A β-sheet surface poses an awkward chemical problem for a helical binder. The site considered here, on bacterial holo-[acyl-carrier-protein] synthase, is formed mainly by strands in which isoleucine, valine and leucine lie among serine, histidine and glutamine. A binder must cover the nonpolar side chains without leaving their polar neighbours short of partners. The structures and binding effects described here come from computational prediction, so they are informed estimates and have not been measured.

The target has the sequence MIVGIGIDIVEISRIEETIARFGDRFLRRVFTPAEIAYCQRAAHPAERFAARFAAKEAALKALGTGKRGGIRWHDVEIVPSPSGQPRIELHARAHERLRALGGRRAHVSLSHGRDLAVAQVVLEG

The starting design, an 84-residue minibinder, has the sequence DKKYEEAKKIVKKYIKKLDKKTRKLYLEALKEFVSIPGVSEKFAKKFAKNLAKVISLINDKKILEKQAKEAIKVFKKMKKRLLQ

Folding the sequences together gives this model.
Amino acid sequence: MIVGIGIDIVEISRIEETIARFGDRFLRRVFTPAEIAYCQRAAHPAERFAARFAAKEAALKALGTGKRGGIRWHDVEIVPSPSGQPRIELHARAHERLRALGGRRAHVSLSHGRDLAVAQVVLEG
Amino acid sequence: DKKYEEAKKIVKKYIKKLDKKTRKLYLEALKEFVSIPGVSEKFAKKFAKNLAKVISLINDKKILEKQAKEAIKVFKKMKKRLLQ
């Protein structure tokens, strides 16, 4: 049973500009230390950051909280896997919300073009 | 409208089983995505594959309809932003 869905699309250049303007303050506010380390190892870190940002937005939409202040950016984490396909992990208030919806598992898909990253999240019960 | 037709081929099997209203919404969502400035044929095909995967995970007609409407909204907003 599916209990939530979300989709978001982000300009990679907009993320790059935000990083250039606000630096570590923006990165630490939105991304976990593990996500920062993983993204910064890429030849083009902004692509990885943008995909994760879109995934976090898509997850928040799937959880149905909107811009409510109960779930932090770090409560949604995108994790690389041995297969190379990303996984999504929900922590703390995000995990509690998933459970309240009757959900047990989250699925994420990511893709990007030249200057756009798109993410989709599905919450399964 | 080559990008749209190529992407549509990828999702065709998955949207065939949807009711007419929901199928139309998914086709609209795909058309909106493909029309966003900067979406290449390769990117459109990758998105279509991901969309087909999402459709295959969802069995509830109301949830499928909601997903398609949200996608249309998100893509229309980005398209307007980029065309200004």

This design meets the target chiefly through its third and fourth helices. It serves as the initial baseline, the best design so far, from which each variant is made and against which it is judged.

The first variant combines Val54 to Ile with Gln67 to Arg, and the predicted verdict is destabilizing for binding. In the baseline, Val54 on the third helix rests against the target's Gln120 and Val122, while Gln67 on the fourth touches target Ile5 and hydrogen-bonds to Gln120. The variant cannot be placed reliably on the target. Enlarging both neighbours of Gln120 may crowd it, but the effects cannot be separated, and neither substitution is kept.

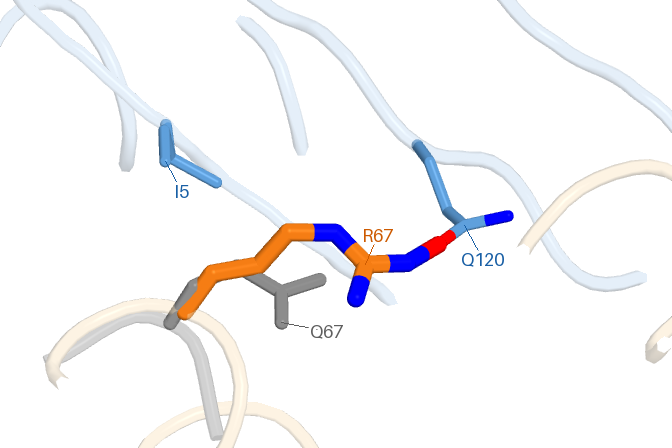
Gln67 to Arg beside target Ile5 and Gln120, with the old side chain in gray, the new one in orange and target residues in blue. Here and below, any dashes link polar atoms that lie close in one sampled model; the description keeps to bonds found in a majority of the models.

Phe47 to Ile, on the third helix, looks like an even trade in the prediction. The phenyl ring reaches the target's Ile7 and Val118, whereas isoleucine reaches only Val118. The binder's Asn50 also leaves target Ser109, and its Val54 leaves Gln120 and Val122. These losses cost surprisingly little, suggesting that a smaller hydrophobic group can serve here. With nothing gained, the baseline retains Phe47.

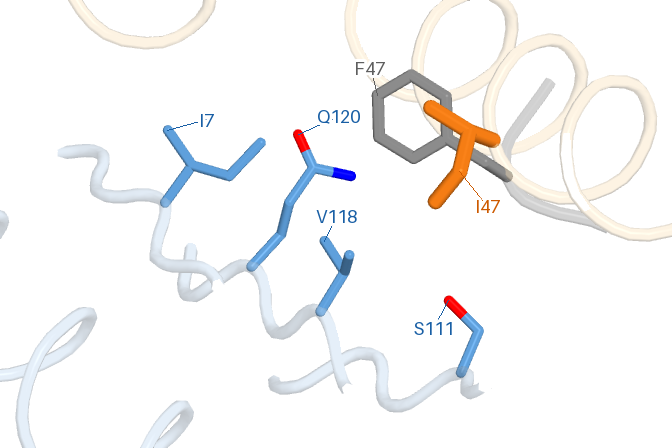
Phe47 to Ile, shown with target Ile7, Ser111, Val118 and Gln120.

As far as binding the target goes, Phe43 to Thr is predicted to be detrimental. This phenylalanine, also on the third helix, spreads across the target's Ser111, His112, Gly113, Leu116 and Val118. With threonine, no dependable bound arrangement emerges. A short, partly polar side chain probably cannot replace a broad ring lying where the strand turns into a loop, and Phe43 stays.

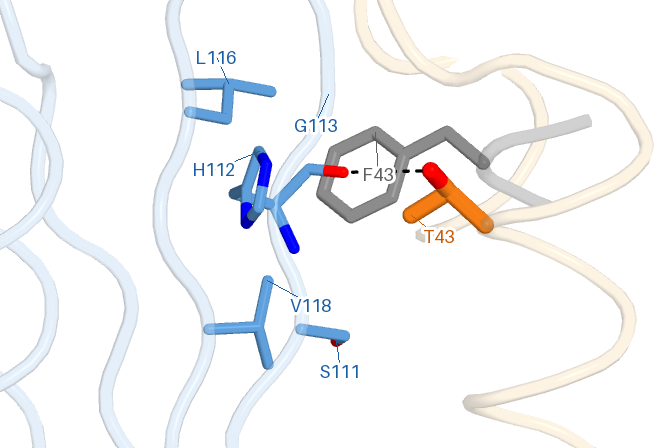
Phe43 to Thr, shown with target Ser111, His112, Gly113, Leu116 and Val118.

The calculations indicate that Glu70 to Leu strongly favors complex formation. Glutamate on the fourth helix forms a salt bridge with the target's Lys61; leucine gives this up and settles against target Gly6 and Ile7. The binder's Val74 also gains Ile7, although Val54 loses Val122. An exposed ion pair competes with water and often contributes little, so covering the nonpolar strand is plausibly the better use of this position. The variant becomes the baseline.

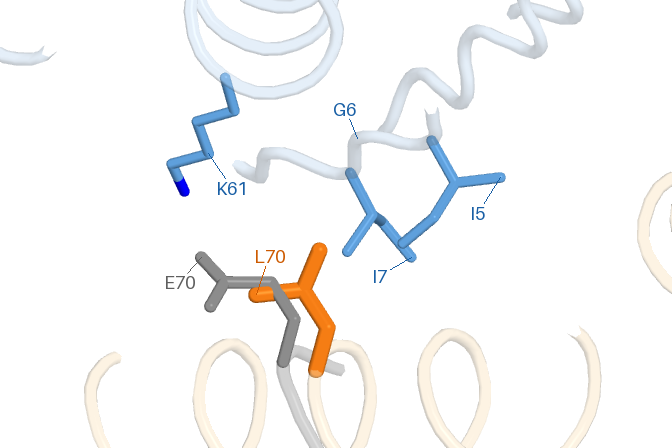
Glu70 to Leu, shown with target Ile5, Gly6, Ile7 and Lys61.

With Leu57 changed to Ser, predicted binding is greatly diminished. Leucine on the third helix lies against the target's His107, while serine merely grazes Ile2. The hydrogen bond from binder Asn50 to the backbone of target Leu110 disappears as well. Serine seems to offer too little reach and nonpolar surface to cover the histidine ring, and it is discarded.

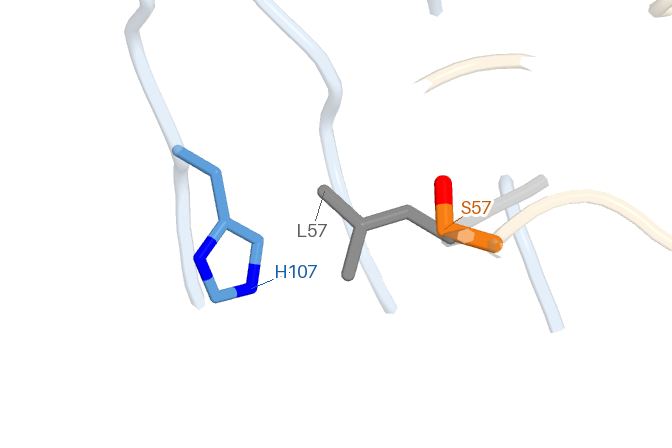
Leu57 to Ser, shown with target His107.

In the case of Leu57 to Val, modelled binding suffers severely. Valine, like serine, loses the target's His107 and only brushes Ile2. Since it is hydrophobic but one carbon smaller than leucine, the shared shortcoming appears to be length. The baseline keeps Leu57.

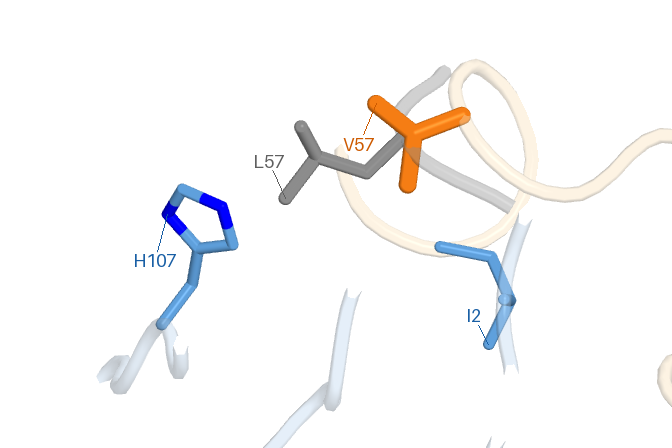
Leu57 to Val, shown with target Ile2 and His107.

For Ile63 to Leu, the computed verdict is strongly destabilizing for binding. Isoleucine on the fourth helix sits against the target's Ile2 and Ile5. In the variant the binder shifts, and Leu63 lands on Ser111, His112, Gly113, Leu116 and Val118, the target patch previously covered by Phe43. The binder loses both the Asn50 hydrogen bond to Leu110 and the Leu57 contact with His107. The new contacts thus reflect a displaced binder, and the branching of isoleucine may help fix the original alignment. Ile63 is retained.

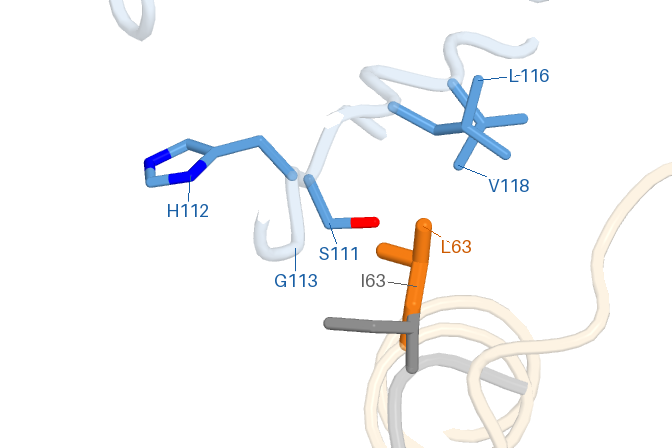
Ile63 to Leu, with the old binder superimposed on the new arrangement beside target Ser111, His112, Gly113, Leu116 and Val118.

Ile36 to Leu looks like a large step backward in the prediction. The isoleucine lies in a binder loop and makes only glancing contact with the target's Ile9 and Leu116, yet the variant has no well-defined position on the target. Such light contacts do not explain the result, though an effect on the loop's shape is possible. The substitution is dropped.

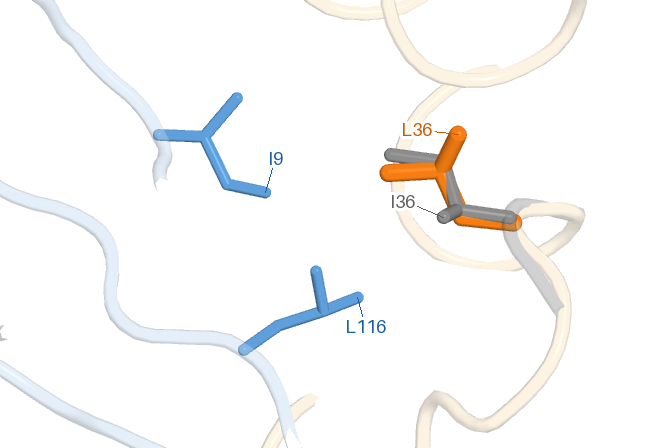
Ile36 to Leu, with the variant overlaid on the earlier design's bound position near target Ile9 and Leu116.

For binding the target, Ala71 to Leu is expected to be highly beneficial. Alanine on the fourth helix scarcely reaches the target's Ile7, whereas leucine presses against it, and binder Gln67 now meets Ile7 too. In exchange, the binder's Asn50 loses Ser109, Leu70 loses Gly6 and Phe75 loses Ile7. The larger side chain probably fills a gap above Ile7, with a close hydrophobic fit outweighing the surrendered contacts. The new baseline carries both Leu70 and Leu71.

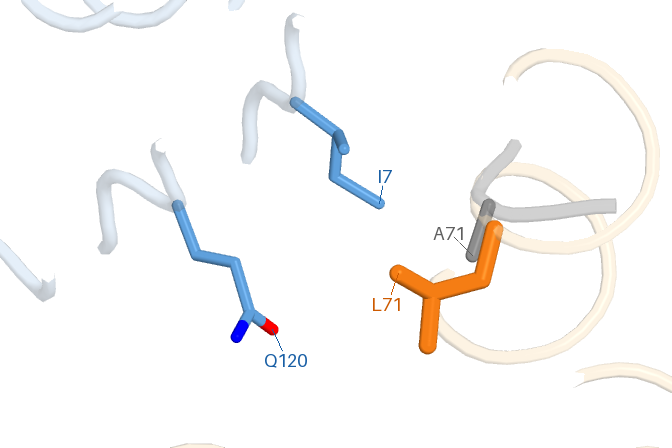
Ala71 to Leu, shown with target Ile7 and Gln120.

According to the calculations, Lys46 to Thr disfavors complex formation. In this baseline the lysine, on the third helix, has no persistent target partner, and threonine only skims target Ser111. Binder Arg81 gains packing against Glu11, while Ile58 loses Val122. The local contacts offer little explanation, although threonine's lower helix propensity could contribute. Lys46 remains.

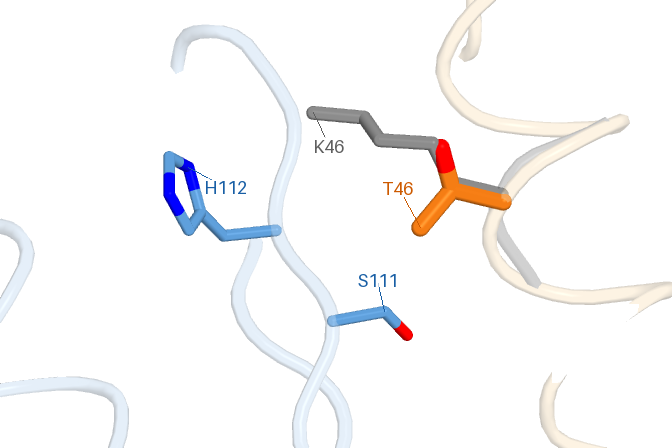
Lys46 to Thr, shown with target Ser111 and His112.

In the variant pairing Leu51 to Met with Met78 to Trp, predicted binding is sharply diminished. Leu51 on the third helix is only marginally in touch with the target's Gln120, but Met78 on the fourth nestles among Ile9, Val10, Glu11 and Leu116. No convincing complex is obtained for the variant. A rigid indole may not fit where flexible methionine does, though the change at position 51 could equally be responsible. Neither is adopted.

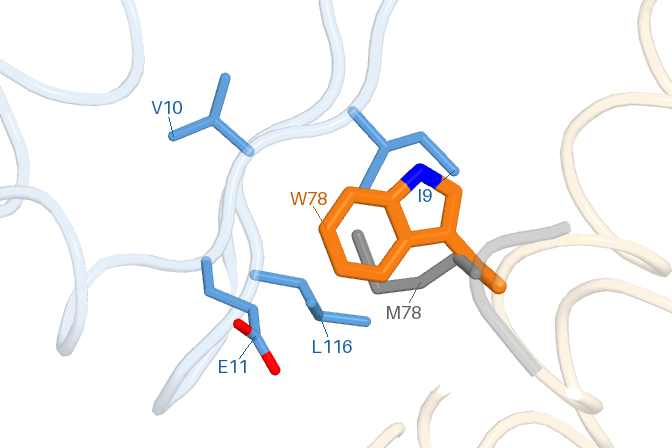
Met78 to Trp, shown with target Ile9, Val10, Glu11 and Leu116.

When Gln67 to Leu accompanies Phe75 to Ile, modelled binding suffers badly. Leu67 keeps the target's Ile7 and adds Ile5, but cannot make glutamine's hydrogen bond to Gln120. Farther along the fourth helix, Ile75 hardly reaches target Ile9, against which the phenyl ring rested. Binder Ile36 gains Leu116, while Leu57 and Ile58 both lose Val122. The missing hydrogen bond, the thinner cover over Ile9 or both may account for the decline, and the baseline stands.

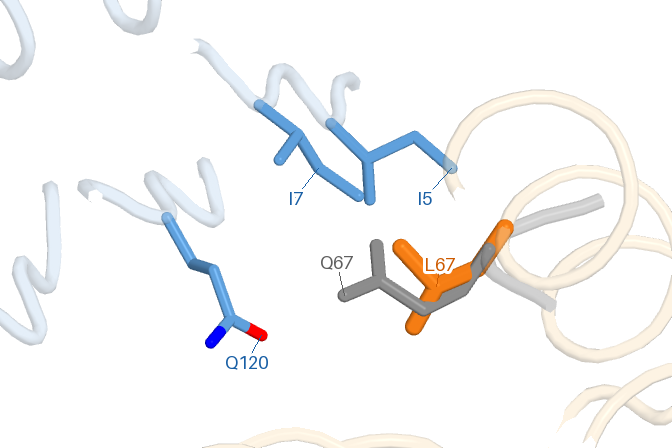
Gln67 to Leu, shown with target Ile5, Ile7 and Gln120.

Lys66 to Leu is predicted to be strongly destabilizing for binding. Both side chains contact the target's Ile5 from the fourth helix, and the only loss is between binder Ile58 and target Val122, which hardly explains so large an effect. Lysine may suit the position because its hydrocarbon stem can cover Ile5 while its charged tip stays in water. It is kept.

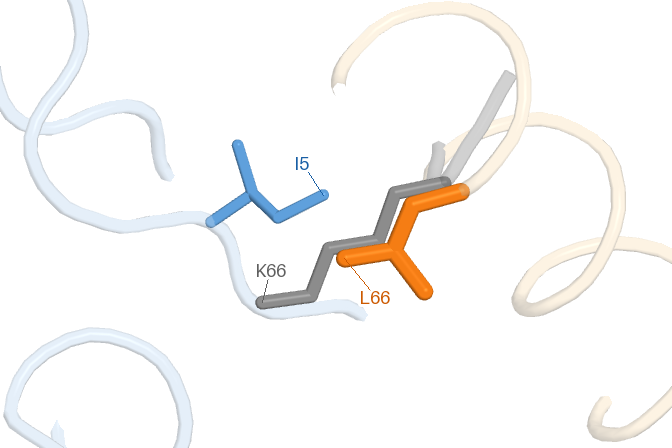
Lys66 to Leu, shown with target Ile5.

Phe75 to Tyr appears, in the prediction, to be a major setback. Phenylalanine lies against the target's Ile9, and adding a hydroxyl leaves the binder without a trustworthy docking arrangement. The hydroxyl may lack either room or a hydrogen-bond partner in these nonpolar surroundings. The baseline keeps Phe75.

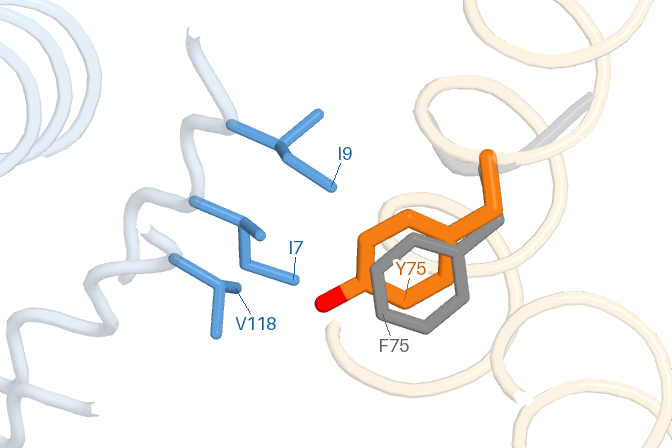
Phe75 to Tyr, with the variant overlaid on the earlier design's bound position near target Ile7, Ile9 and Val118.

As regards binding, Leu51 to Gly together with Phe75 to Met is expected to be very detrimental. The baseline's faint contact from Leu51 to target Gln120 and its firmer one from Phe75 to Ile9 give way to an uncertain placement. Glycine may weaken the third helix, and methionine may not reproduce the shape of the ring. The pairing prevents assigning the loss to either, and both are set aside.

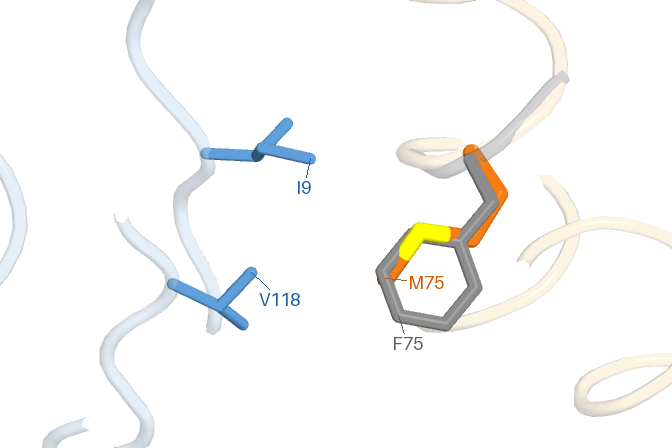
Phe75 to Met, shown with target Ile9 and Val118.

The calculations indicate that Leu57 to Ile combined with Gln67 to His favors complex formation. Ile57 preserves leucine's contacts with the target's His107 and Val122, consistent with a need for more length than valine or serine provides. His67 retains both Ile7 and the hydrogen bond to Gln120, and adds Ile5. An imidazole can offer a flat packing surface along with a polar partner, which may explain the gain, but neither substitution is tested alone. Both enter the baseline.

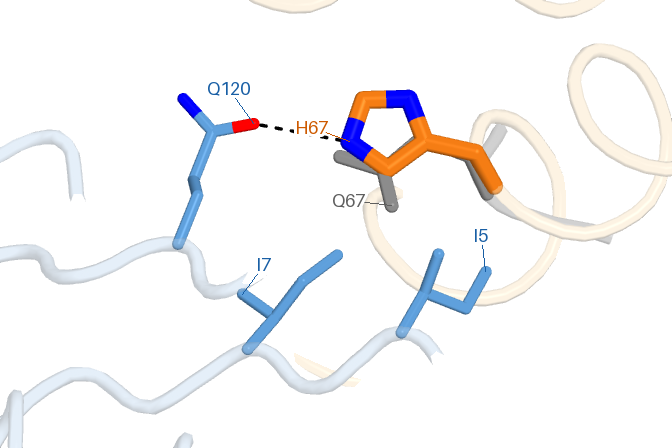
Gln67 to His, shown with target Ile5, Ile7 and Gln120.

This last variant is the best overall. It carries Leu57 to Ile, Gln67 to His, Glu70 to Leu and Ala71 to Leu, and is predicted to bind far better than the starting design, through a confidently modelled interface.

Its sequence is DKKYEEAKKIVKKYIKKLDKKTRKLYLEALKEFVSIPGVSEKFAKKFAKNLAKVISIINDKKILEKHAKLLIKVFKKMKKRLLQ

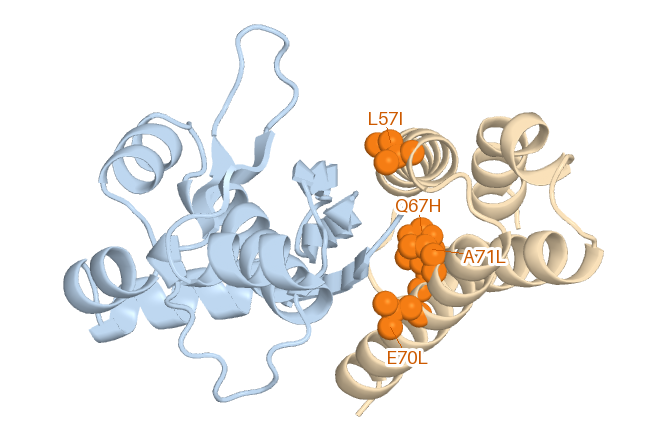
The whole final complex, with the target in pale blue, the binder in pale orange and the side chains that differ from the start as orange spheres.

The predictions favor, above all, hydrophobic cover for the target strand bearing Ile5, Ile7 and Ile9. Leucines at binder positions 70 and 71 give the clearest gains, supported by Ile63, Val74, an unsubstituted phenyl ring at 75 and methionine at 78. On the third helix, they favor a broad ring at 43 over the target's Ser111 to Leu116 region, and leucine or isoleucine at 57 to reach His107 and Val122, while position 47 tolerates isoleucine. Polar groups accompany this packing where they find partners: binder His67 with Gln120, Asn50 and Lys46 with the backbones of Leu110 and His112, and Arg81 with Glu11, despite the like charge of target Arg14 nearby.

The same predictions argue against short side chains at 43 and 57, threonine at 46 and a hydroxyl on the ring at 75. They also warn against treating leucine as a universal improvement, since it fares much worse than isoleucine at 36 and 63 and than lysine at 66. Added hydrophobic bulk is favored where it newly covers the target's nonpolar strand, particularly around Ile7.